Scientist: The surface this nanobody covers is a largely helical patch, with adjoining loops, on a bacterial PIN-family toxin from a toxin-antitoxin system.

The target is: MRYAFDTNILVSALLIADSLPAQALAKAETTGIVLYSLPVLAEITEVLSRPKLARYLDEDTTPQFLARISRSWQEVSIIHTIQACRDPKDDKFLELALNGEANVLVTGDKDLLELDPYQGLPILTAADFLQQAQMPRE

The starting binder is: QLQLVESGGGLVQAGGSMRLSCAASGSVSNYPMGWHRQAPGKQRELVAAILGGKTSYDDSVKGRFTISRDNTKNTVYLQMNSLKVEDTAVYYCARAEFVLSDKIYWGQGTQVTVSS

Here is the predicted structure of the unmutated complex.
Amino acid sequence: MRYAFDTNILVSALLIADSLPAQALAKAETTGIVLYSLPVLAEITEVLSRPKLARYLDEDTTPQFLARISRSWQEVSIIHTIQACRDPKDDKFLELALNGEANVLVTGDKDLLELDPYQGLPILTAADFLQQAQMPRE
Amino acid sequence: QLQLVESGGGLVQAGGSMRLSCAASGSVSNYPMGWHRQAPGKQRELVAAILGGKTSYDDSVKGRFTISRDNTKNTVYLQMNSLKVEDTAVYYCARAEFVLSDKIYWGQGTQVTVSS
């Protein structure tokens, strides 16, 4: 199974152990491979550097997360671009998922969720993703 | 459906202390939790937050206010010391669904009035 996550889910998973995002990411890492792209990695790095969030981070947290990504996740090259989202900056998550042949995109973003399914890609909340192991997939 | 119920507000003299409580119908340990306040004619502002075991405060309340939680009681507290007239506001408990989420669950608010 191949998984794509939006940046806010990943940041939330990092900052709050045992949160639904953290549980969703743990499920994805144990049952398959998590995908990333350089644009998504750049956004993760930028968001974690914001003063509003940096105050909640130990000095080693961001380097350790980036090392975890580099060692355990799969980089996806973006060959086919997408222009589908109301906010064009969110197109990168669809690009990651489709260029990487993801089985699901996990997000809390309402605008992305409204596109479900996008070209056959399921787009789920963390809560719905966690419940899928007990429900038939379509 | 998550419900947040604030209590502990009221009238207090400047220099006094007060503790607000926020009882949640669900977990407070796995979510961003915070206290906001809204003075008359002003926008609601974040006063204190607790996230992943770490706390943060608006500069106007640092050293005077303390946010804490009791995960076994699903309750968040705001201890307010050395109260000033400018602390007069309606205080709201809040839980976000995710970090940086636009979806925030709000309590109904509790009035805090600080008299000189």

Colleague: Every structure and binding effect here is computed rather than measured. Numbering is sequential along each chain, with no antibody scheme. Each design makes one substitution in the template, the best variant so far, and is ranked against it.

Scientist: After p.Val99Tyr in CDR3, does the binder attach better?

Colleague: No, it is predicted to attach less well. Val99 sits against the target's Ser12, Leu15, Ile16 and Leu53, with a backbone hydrogen bond to Ser12. The tyrosine design has no reliable pose, perhaps because the ring crowds this site.

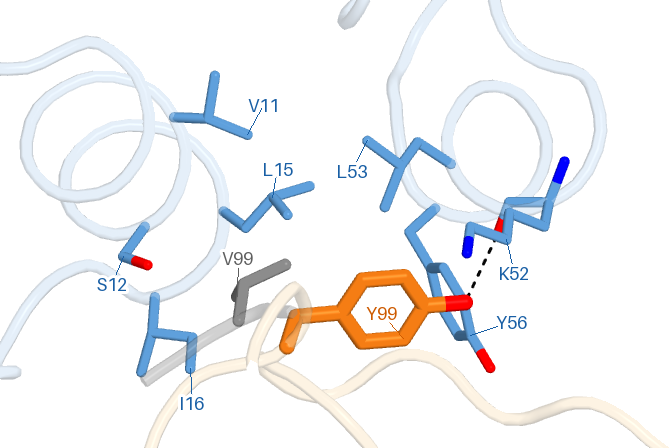
p.Val99Tyr, with the old side chain gray, the new one orange and target residues, including Ser12, Leu15 and Leu53, blue. These views use one predicted model apiece and draw its polar contacts as dashes; the description keeps to bonds found in a majority of the models.

Scientist: True or false: p.Phe98Tyr in CDR3 makes a weaker binder.

Colleague: False, it is predicted to be stronger, and becomes the template. The ring keeps the target's Pro21 and Gly108 and adds Ile9. Binder Ser56 and Val99 also gain contacts with target Arg55 and Val11, respectively, suggesting that the interface settles more snugly.

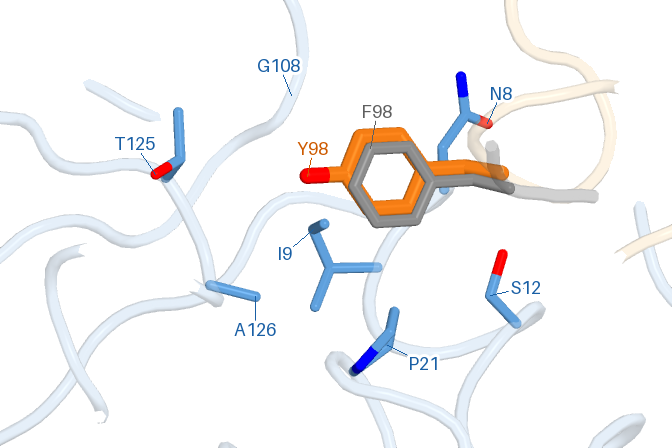
p.Phe98Tyr beside target Ile9, Pro21 and Gly108.

Scientist: How does p.Val99Asp change binding?

Colleague: It severely erodes predicted binding, leaving no dependable pose. Valine lies among the target's Val11, Ser12, Leu15 and Leu53. Burying a carboxylate in such mostly nonpolar surroundings probably strips away its water with little compensation.

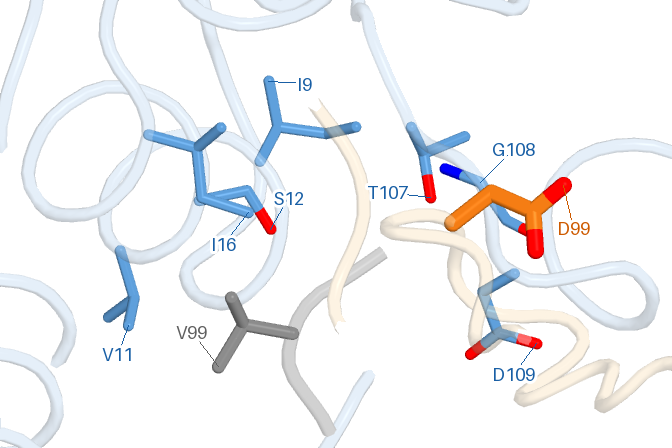
p.Val99Asp laid onto the template's pose, near target Val11, Ser12 and Ile16.

Scientist: Does p.Val99Tyr sacrifice binding strength now that the binder carries Tyr98?

Colleague: Yes, modelled strength falls. Tyrosine keeps valine's contacts and backbone hydrogen bond, but neighbouring binder Leu100 loses the target's Leu53. The ring may fit only at its neighbour's expense.

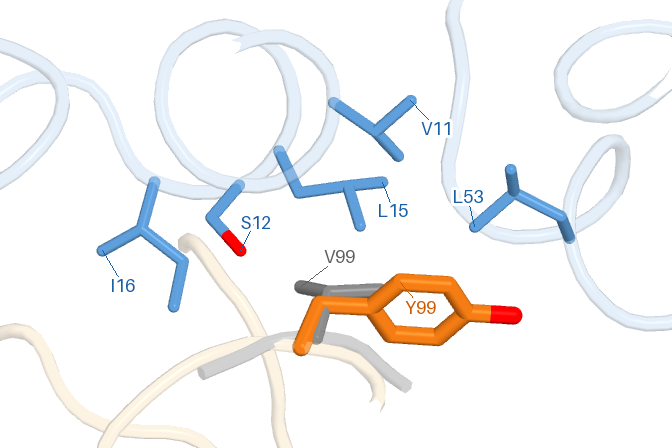
p.Val99Tyr among target Val11, Ser12, Leu15 and Leu53.

Scientist: What is the expected affinity change for p.Leu51Tyr in CDR2?

Colleague: A large predicted decrease. Leu51 nestles against the target's Leu15, Ile16 and Tyr56, a hydrophobic patch suited to an aliphatic side chain. The tyrosine design cannot be placed with confidence; its long, rigid ring may not fit.

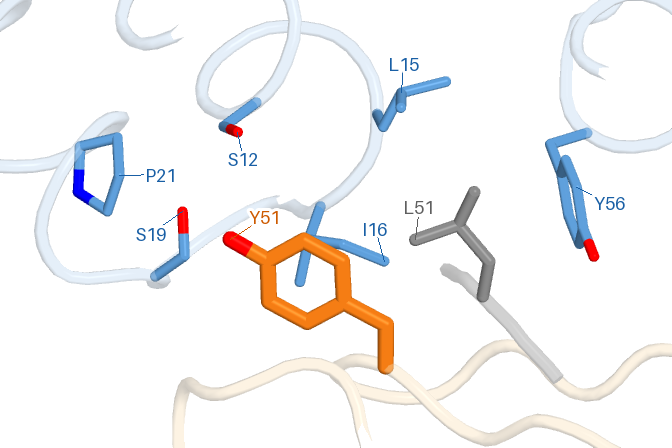
p.Leu51Tyr facing target Leu15, Ile16 and Tyr56.

Scientist: Does p.Ser56Trp in CDR2 weaken or strengthen the grip?

Colleague: It greatly weakens the computed grip. The binder's serine touches target Arg55 and Tyr56 and hydrogen-bonds to the latter. Tryptophan replaces that small hydroxyl with a bulky ring system, which may be why no convincing pose emerges.

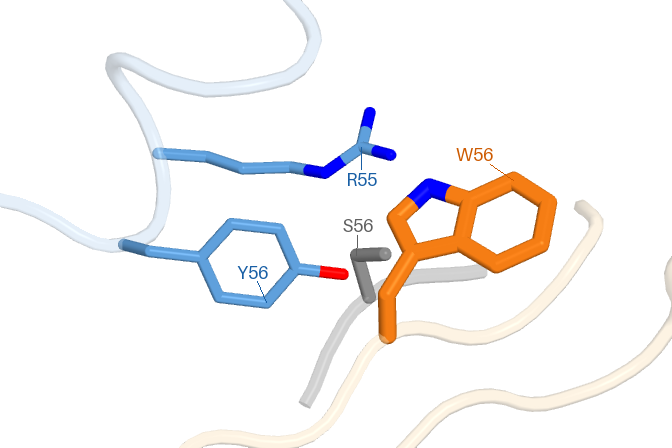
p.Ser56Trp next to target Arg55 and Tyr56.

Scientist: Does the binder attach better after p.Tyr98Ile?

Colleague: No, predicted attachment is far poorer, and the pose is uncertain. Tyr98 spans the target's Ile9, Pro21 and Gly108. Isoleucine is hydrophobic, but presumably lacks the reach and flat face to cover them.

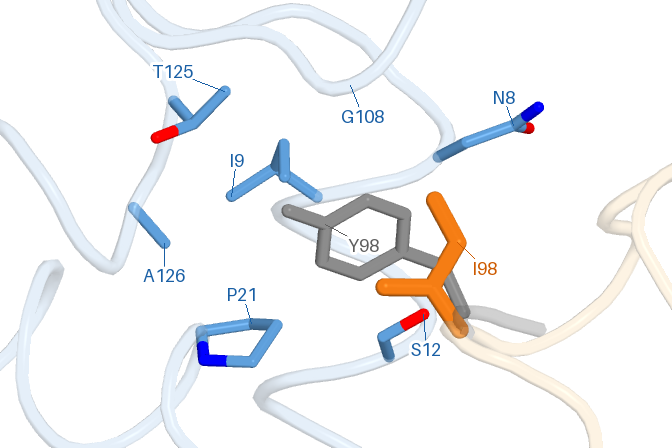
p.Tyr98Ile with target Ile9, Pro21 and Gly108.

Scientist: True or false: p.Asn30Arg in CDR1 weakens binding.

Colleague: False, modelled binding strengthens, so Arg30 joins Tyr98 in the template. Asparagine touches the target's Asp18 and Ser19, arginine only Asp18. Its positive charge may suit that acidic residue, although no salt bridge appears. Elsewhere, binder Leu100 gains packing and a backbone hydrogen bond with target Asn8, while binder Val99 loses target Leu53, so some benefit could be indirect.

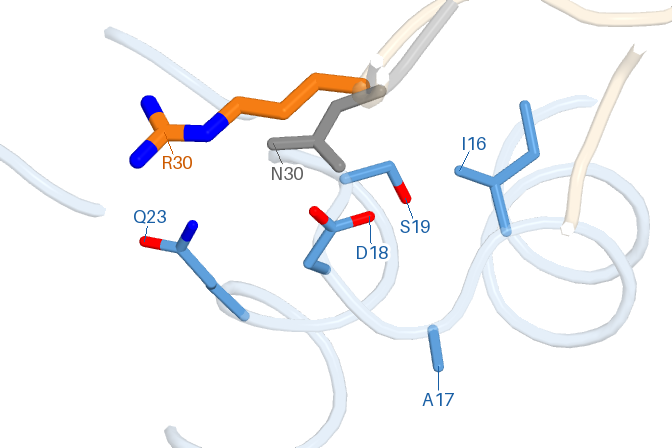
p.Asn30Arg near target Asp18 and Ser19.

Scientist: Briefly, what does p.Val99Leu do to binding?

Colleague: It sharply erodes predicted binding. Valine fits against the target's Val11, Ser12 and Leu15, whereas leucine yields no trustworthy pose. Leucine is one carbon larger and branches farther out, so shape seems to matter here beyond hydrophobicity.

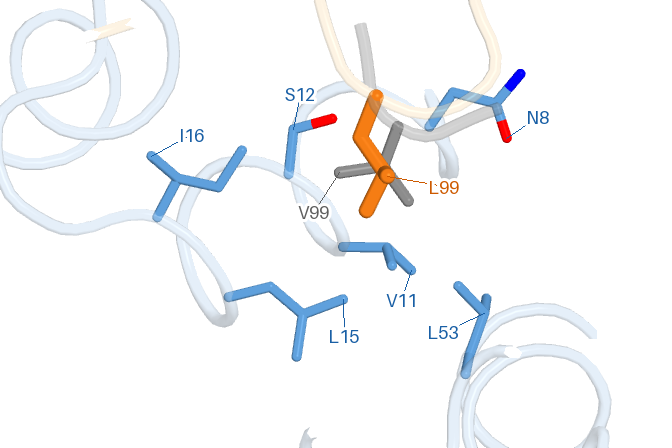
p.Val99Leu among target Val11, Ser12 and Leu15.

Scientist: Does p.Tyr98Thr cost binding strength?

Colleague: Yes, computed strength drops. Threonine makes a hydrogen bond to the target's Asn8 but gives up Ile9, Pro21 and Gly108. The polar contact apparently cannot repay the lost ring packing.

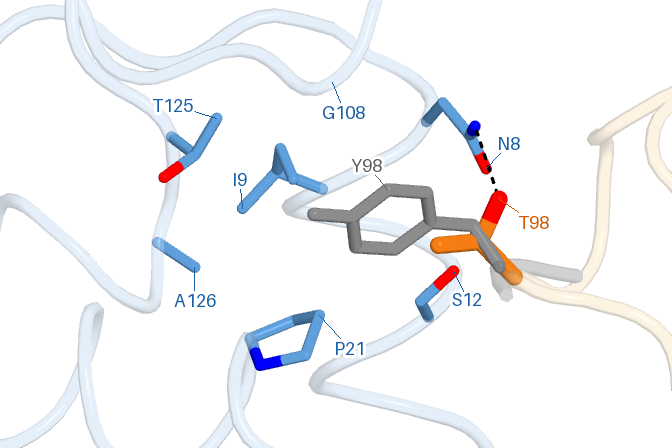
p.Tyr98Thr beside target Asn8, Ile9, Pro21 and Gly108.

Scientist: What affinity change is expected for p.Ser29Thr in CDR1?

Colleague: None to speak of is predicted, and the template keeps serine. Ser29 hydrogen-bonds to the target's Asp18, while threonine only grazes Ile16 and Asp18. That bond seems to add little, as is common where water competes.

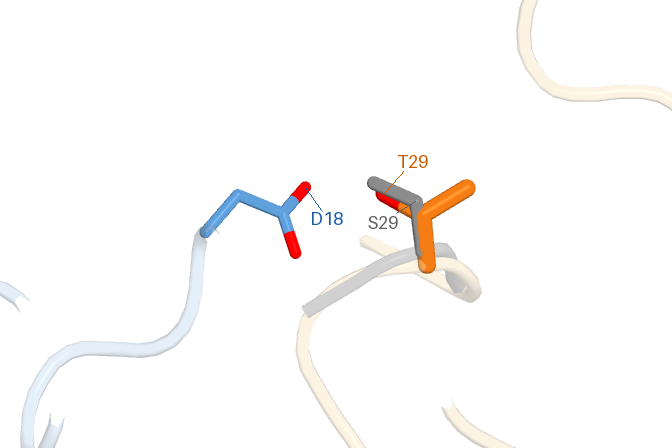
p.Ser29Thr next to target Asp18.

Scientist: Does p.Tyr31Ile in CDR1 loosen or tighten the grip?

Colleague: It loosens the modelled grip greatly, with no reliable placement. Tyr31 only brushes the target's Ile16 and Leu20, so its contacts don't explain the loss. The ring might support the binder's own loop.

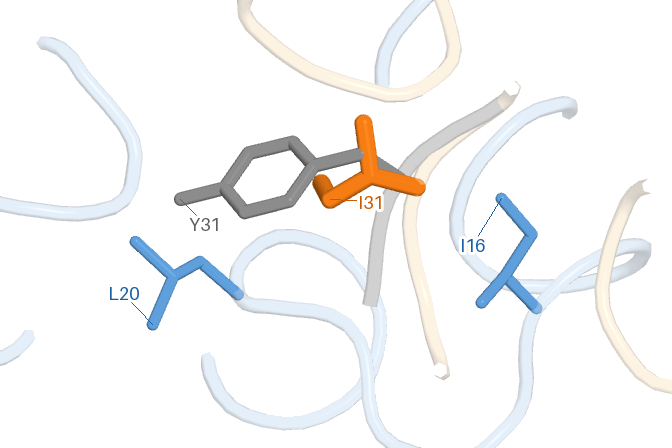
p.Tyr31Ile laid onto the template's pose, near target Ile16 and Leu20.

Scientist: After the reversion p.Tyr98Phe, is attachment better?

Colleague: No, it is predicted to be worse. Phenylalanine still meets the target's Ile9, Pro21 and Gly108, but binder Leu100 loses its backbone hydrogen bond to target Asn8. Tyrosine's hydroxyl may help position CDR3.

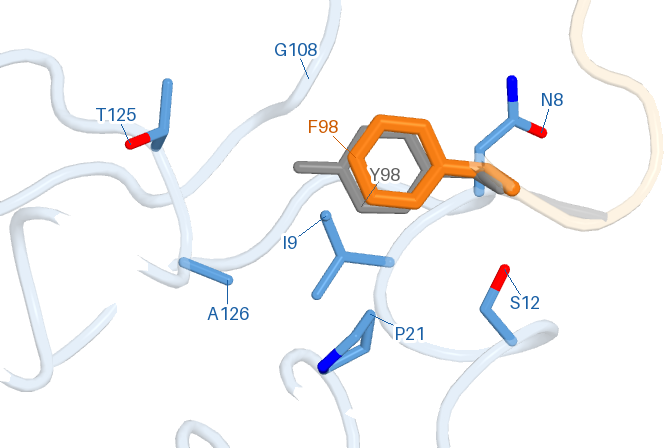
p.Tyr98Phe facing target Asn8, Ile9, Pro21 and Gly108.

Scientist: True or false: p.Val99Tyr makes a weaker binder of the template carrying Arg30.

Colleague: True, it is predicted to be much weaker. Tyrosine keeps the target's Leu15 and the backbone bond to Ser12, but trades packing with Val11 and Ser12 for Leu53 and Tyr56. Binder Tyr98 gains a hydrogen bond to the target's Gly108 backbone yet loses Pro21, and binder Leu100 loses its hold on target Asn8. The extra bulk appears to unsettle the loop.

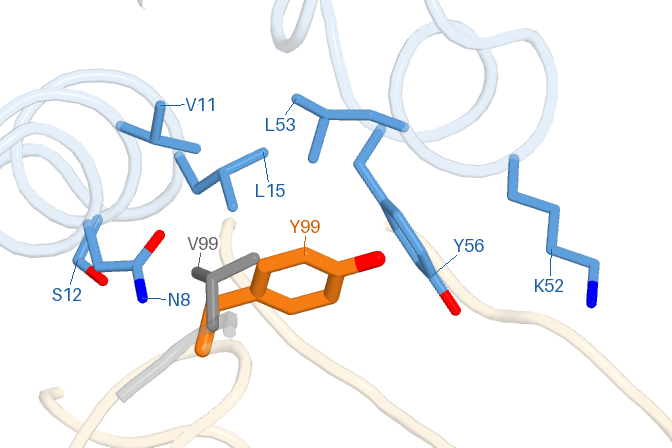
p.Val99Tyr with target Ser12, Leu15, Leu53 and Tyr56.

Scientist: How does p.Lys54Asn in CDR2 alter binding?

Colleague: It erodes computed binding. Lysine rests against the target's Tyr56 and forms a salt bridge with Asp58. Asparagine still touches Tyr56 and hydrogen-bonds to its backbone, but the lost charge pair is probably worth more.

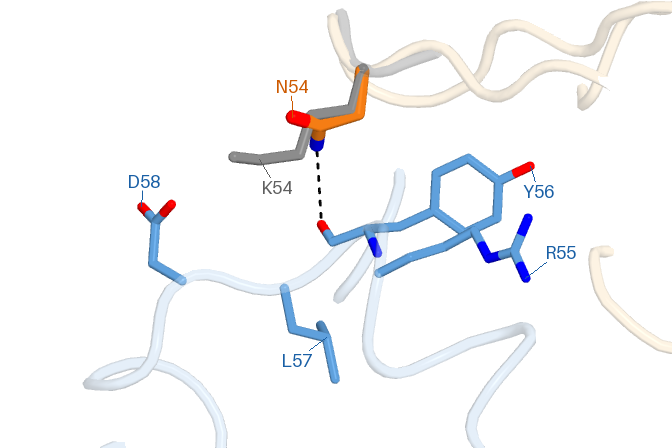
p.Lys54Asn beside target Tyr56 and Asp58.

Scientist: Does p.Leu100His in CDR3 sacrifice strength?

Colleague: Yes, a great deal of predicted strength. Histidine keeps the target's Leu53 but loses leucine's packing and backbone hydrogen bond with Asn8. Binder Val99 regains target Leu53, seemingly to little avail. A polar ring may sit poorly against that nonpolar residue.

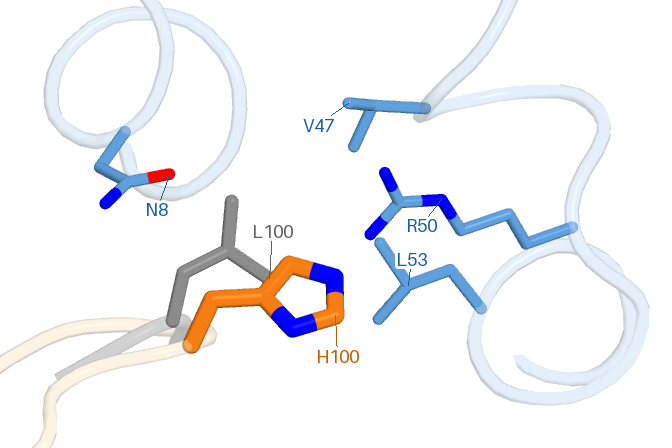
p.Leu100His near target Asn8 and Leu53.

Scientist: What is the expected affinity change for p.Leu100Phe?

Colleague: A decrease is predicted. Phenylalanine retains contact with the target's Asn8 and Leu53 and reaches Val47, yet also loses the backbone bond to Asn8. Its hydrophobic packing may explain why it suffers less than histidine.

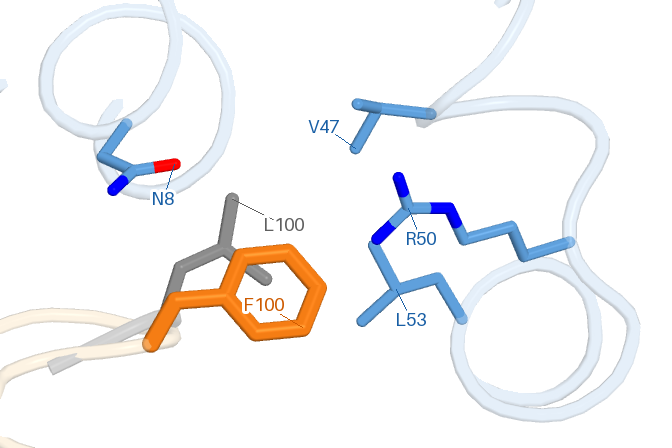
p.Leu100Phe among target Asn8, Val47 and Leu53.

Scientist: Does p.Leu51Ile weaken or strengthen the grip?

Colleague: It strengthens the predicted grip and enters the template. Isoleucine meets the same target residues, Leu15, Ile16 and Tyr56, so local contacts don't explain the gain. Branching nearer the backbone may improve the fit, and binder Arg30 gains a hydrogen bond to the backbone of target Asp18.

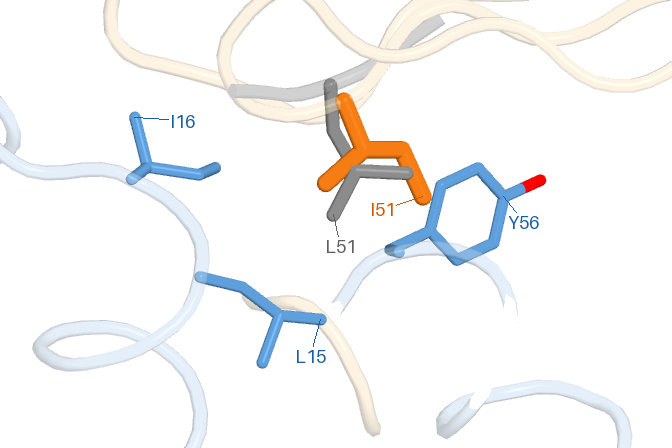
p.Leu51Ile facing target Leu15, Ile16 and Tyr56.

Scientist: Which design ranks highest overall?

Colleague: The one combining p.Asn30Arg, p.Leu51Ile and p.Phe98Tyr, which is predicted to bind far better than the start, with a confidently modelled interface.

Its sequence is: QLQLVESGGGLVQAGGSMRLSCAASGSVSRYPMGWHRQAPGKQRELVAAIIGGKTSYDDSVKGRFTISRDNTKNTVYLQMNSLKVEDTAVYYCARAEYVLSDKIYWGQGTQVTVSS

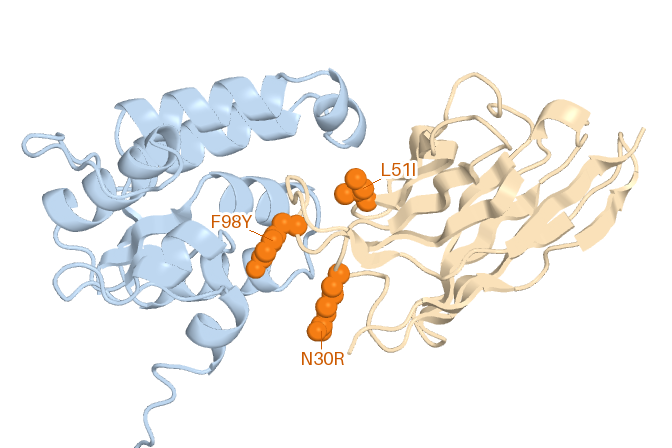
The whole final complex, with the target pale blue, the binder pale orange and the side chains that differ from the start as orange spheres.

Scientist: What does this target want from a binder?

Colleague: The predictions favor closely fitted CDR3 and CDR2 side chains. In CDR3, that means tyrosine at 98 over the target's Ile9, Pro21 and Gly108, compact valine at 99 against its Val11, Ser12 and Leu15, and leucine at 100 against its Asn8, Val47 and Leu53, with backbone hydrogen bonds to Ser12 and Asn8 intact.

In CDR2, they favor isoleucine at 51 on the hydrophobic patch, small polar serine at 56 bonding to target Tyr56, and positive lysine at 54 pairing with target Asp58. In CDR1, they prefer arginine at 30 beside target Asp18 and tyrosine at 31, while 29 accepts serine or threonine.

They disfavor extra bulk or negative charge at binder position 99, the rings tried at 51, 56 and 100, removing the ring at 31 or 98, and giving up the salt bridge at 54.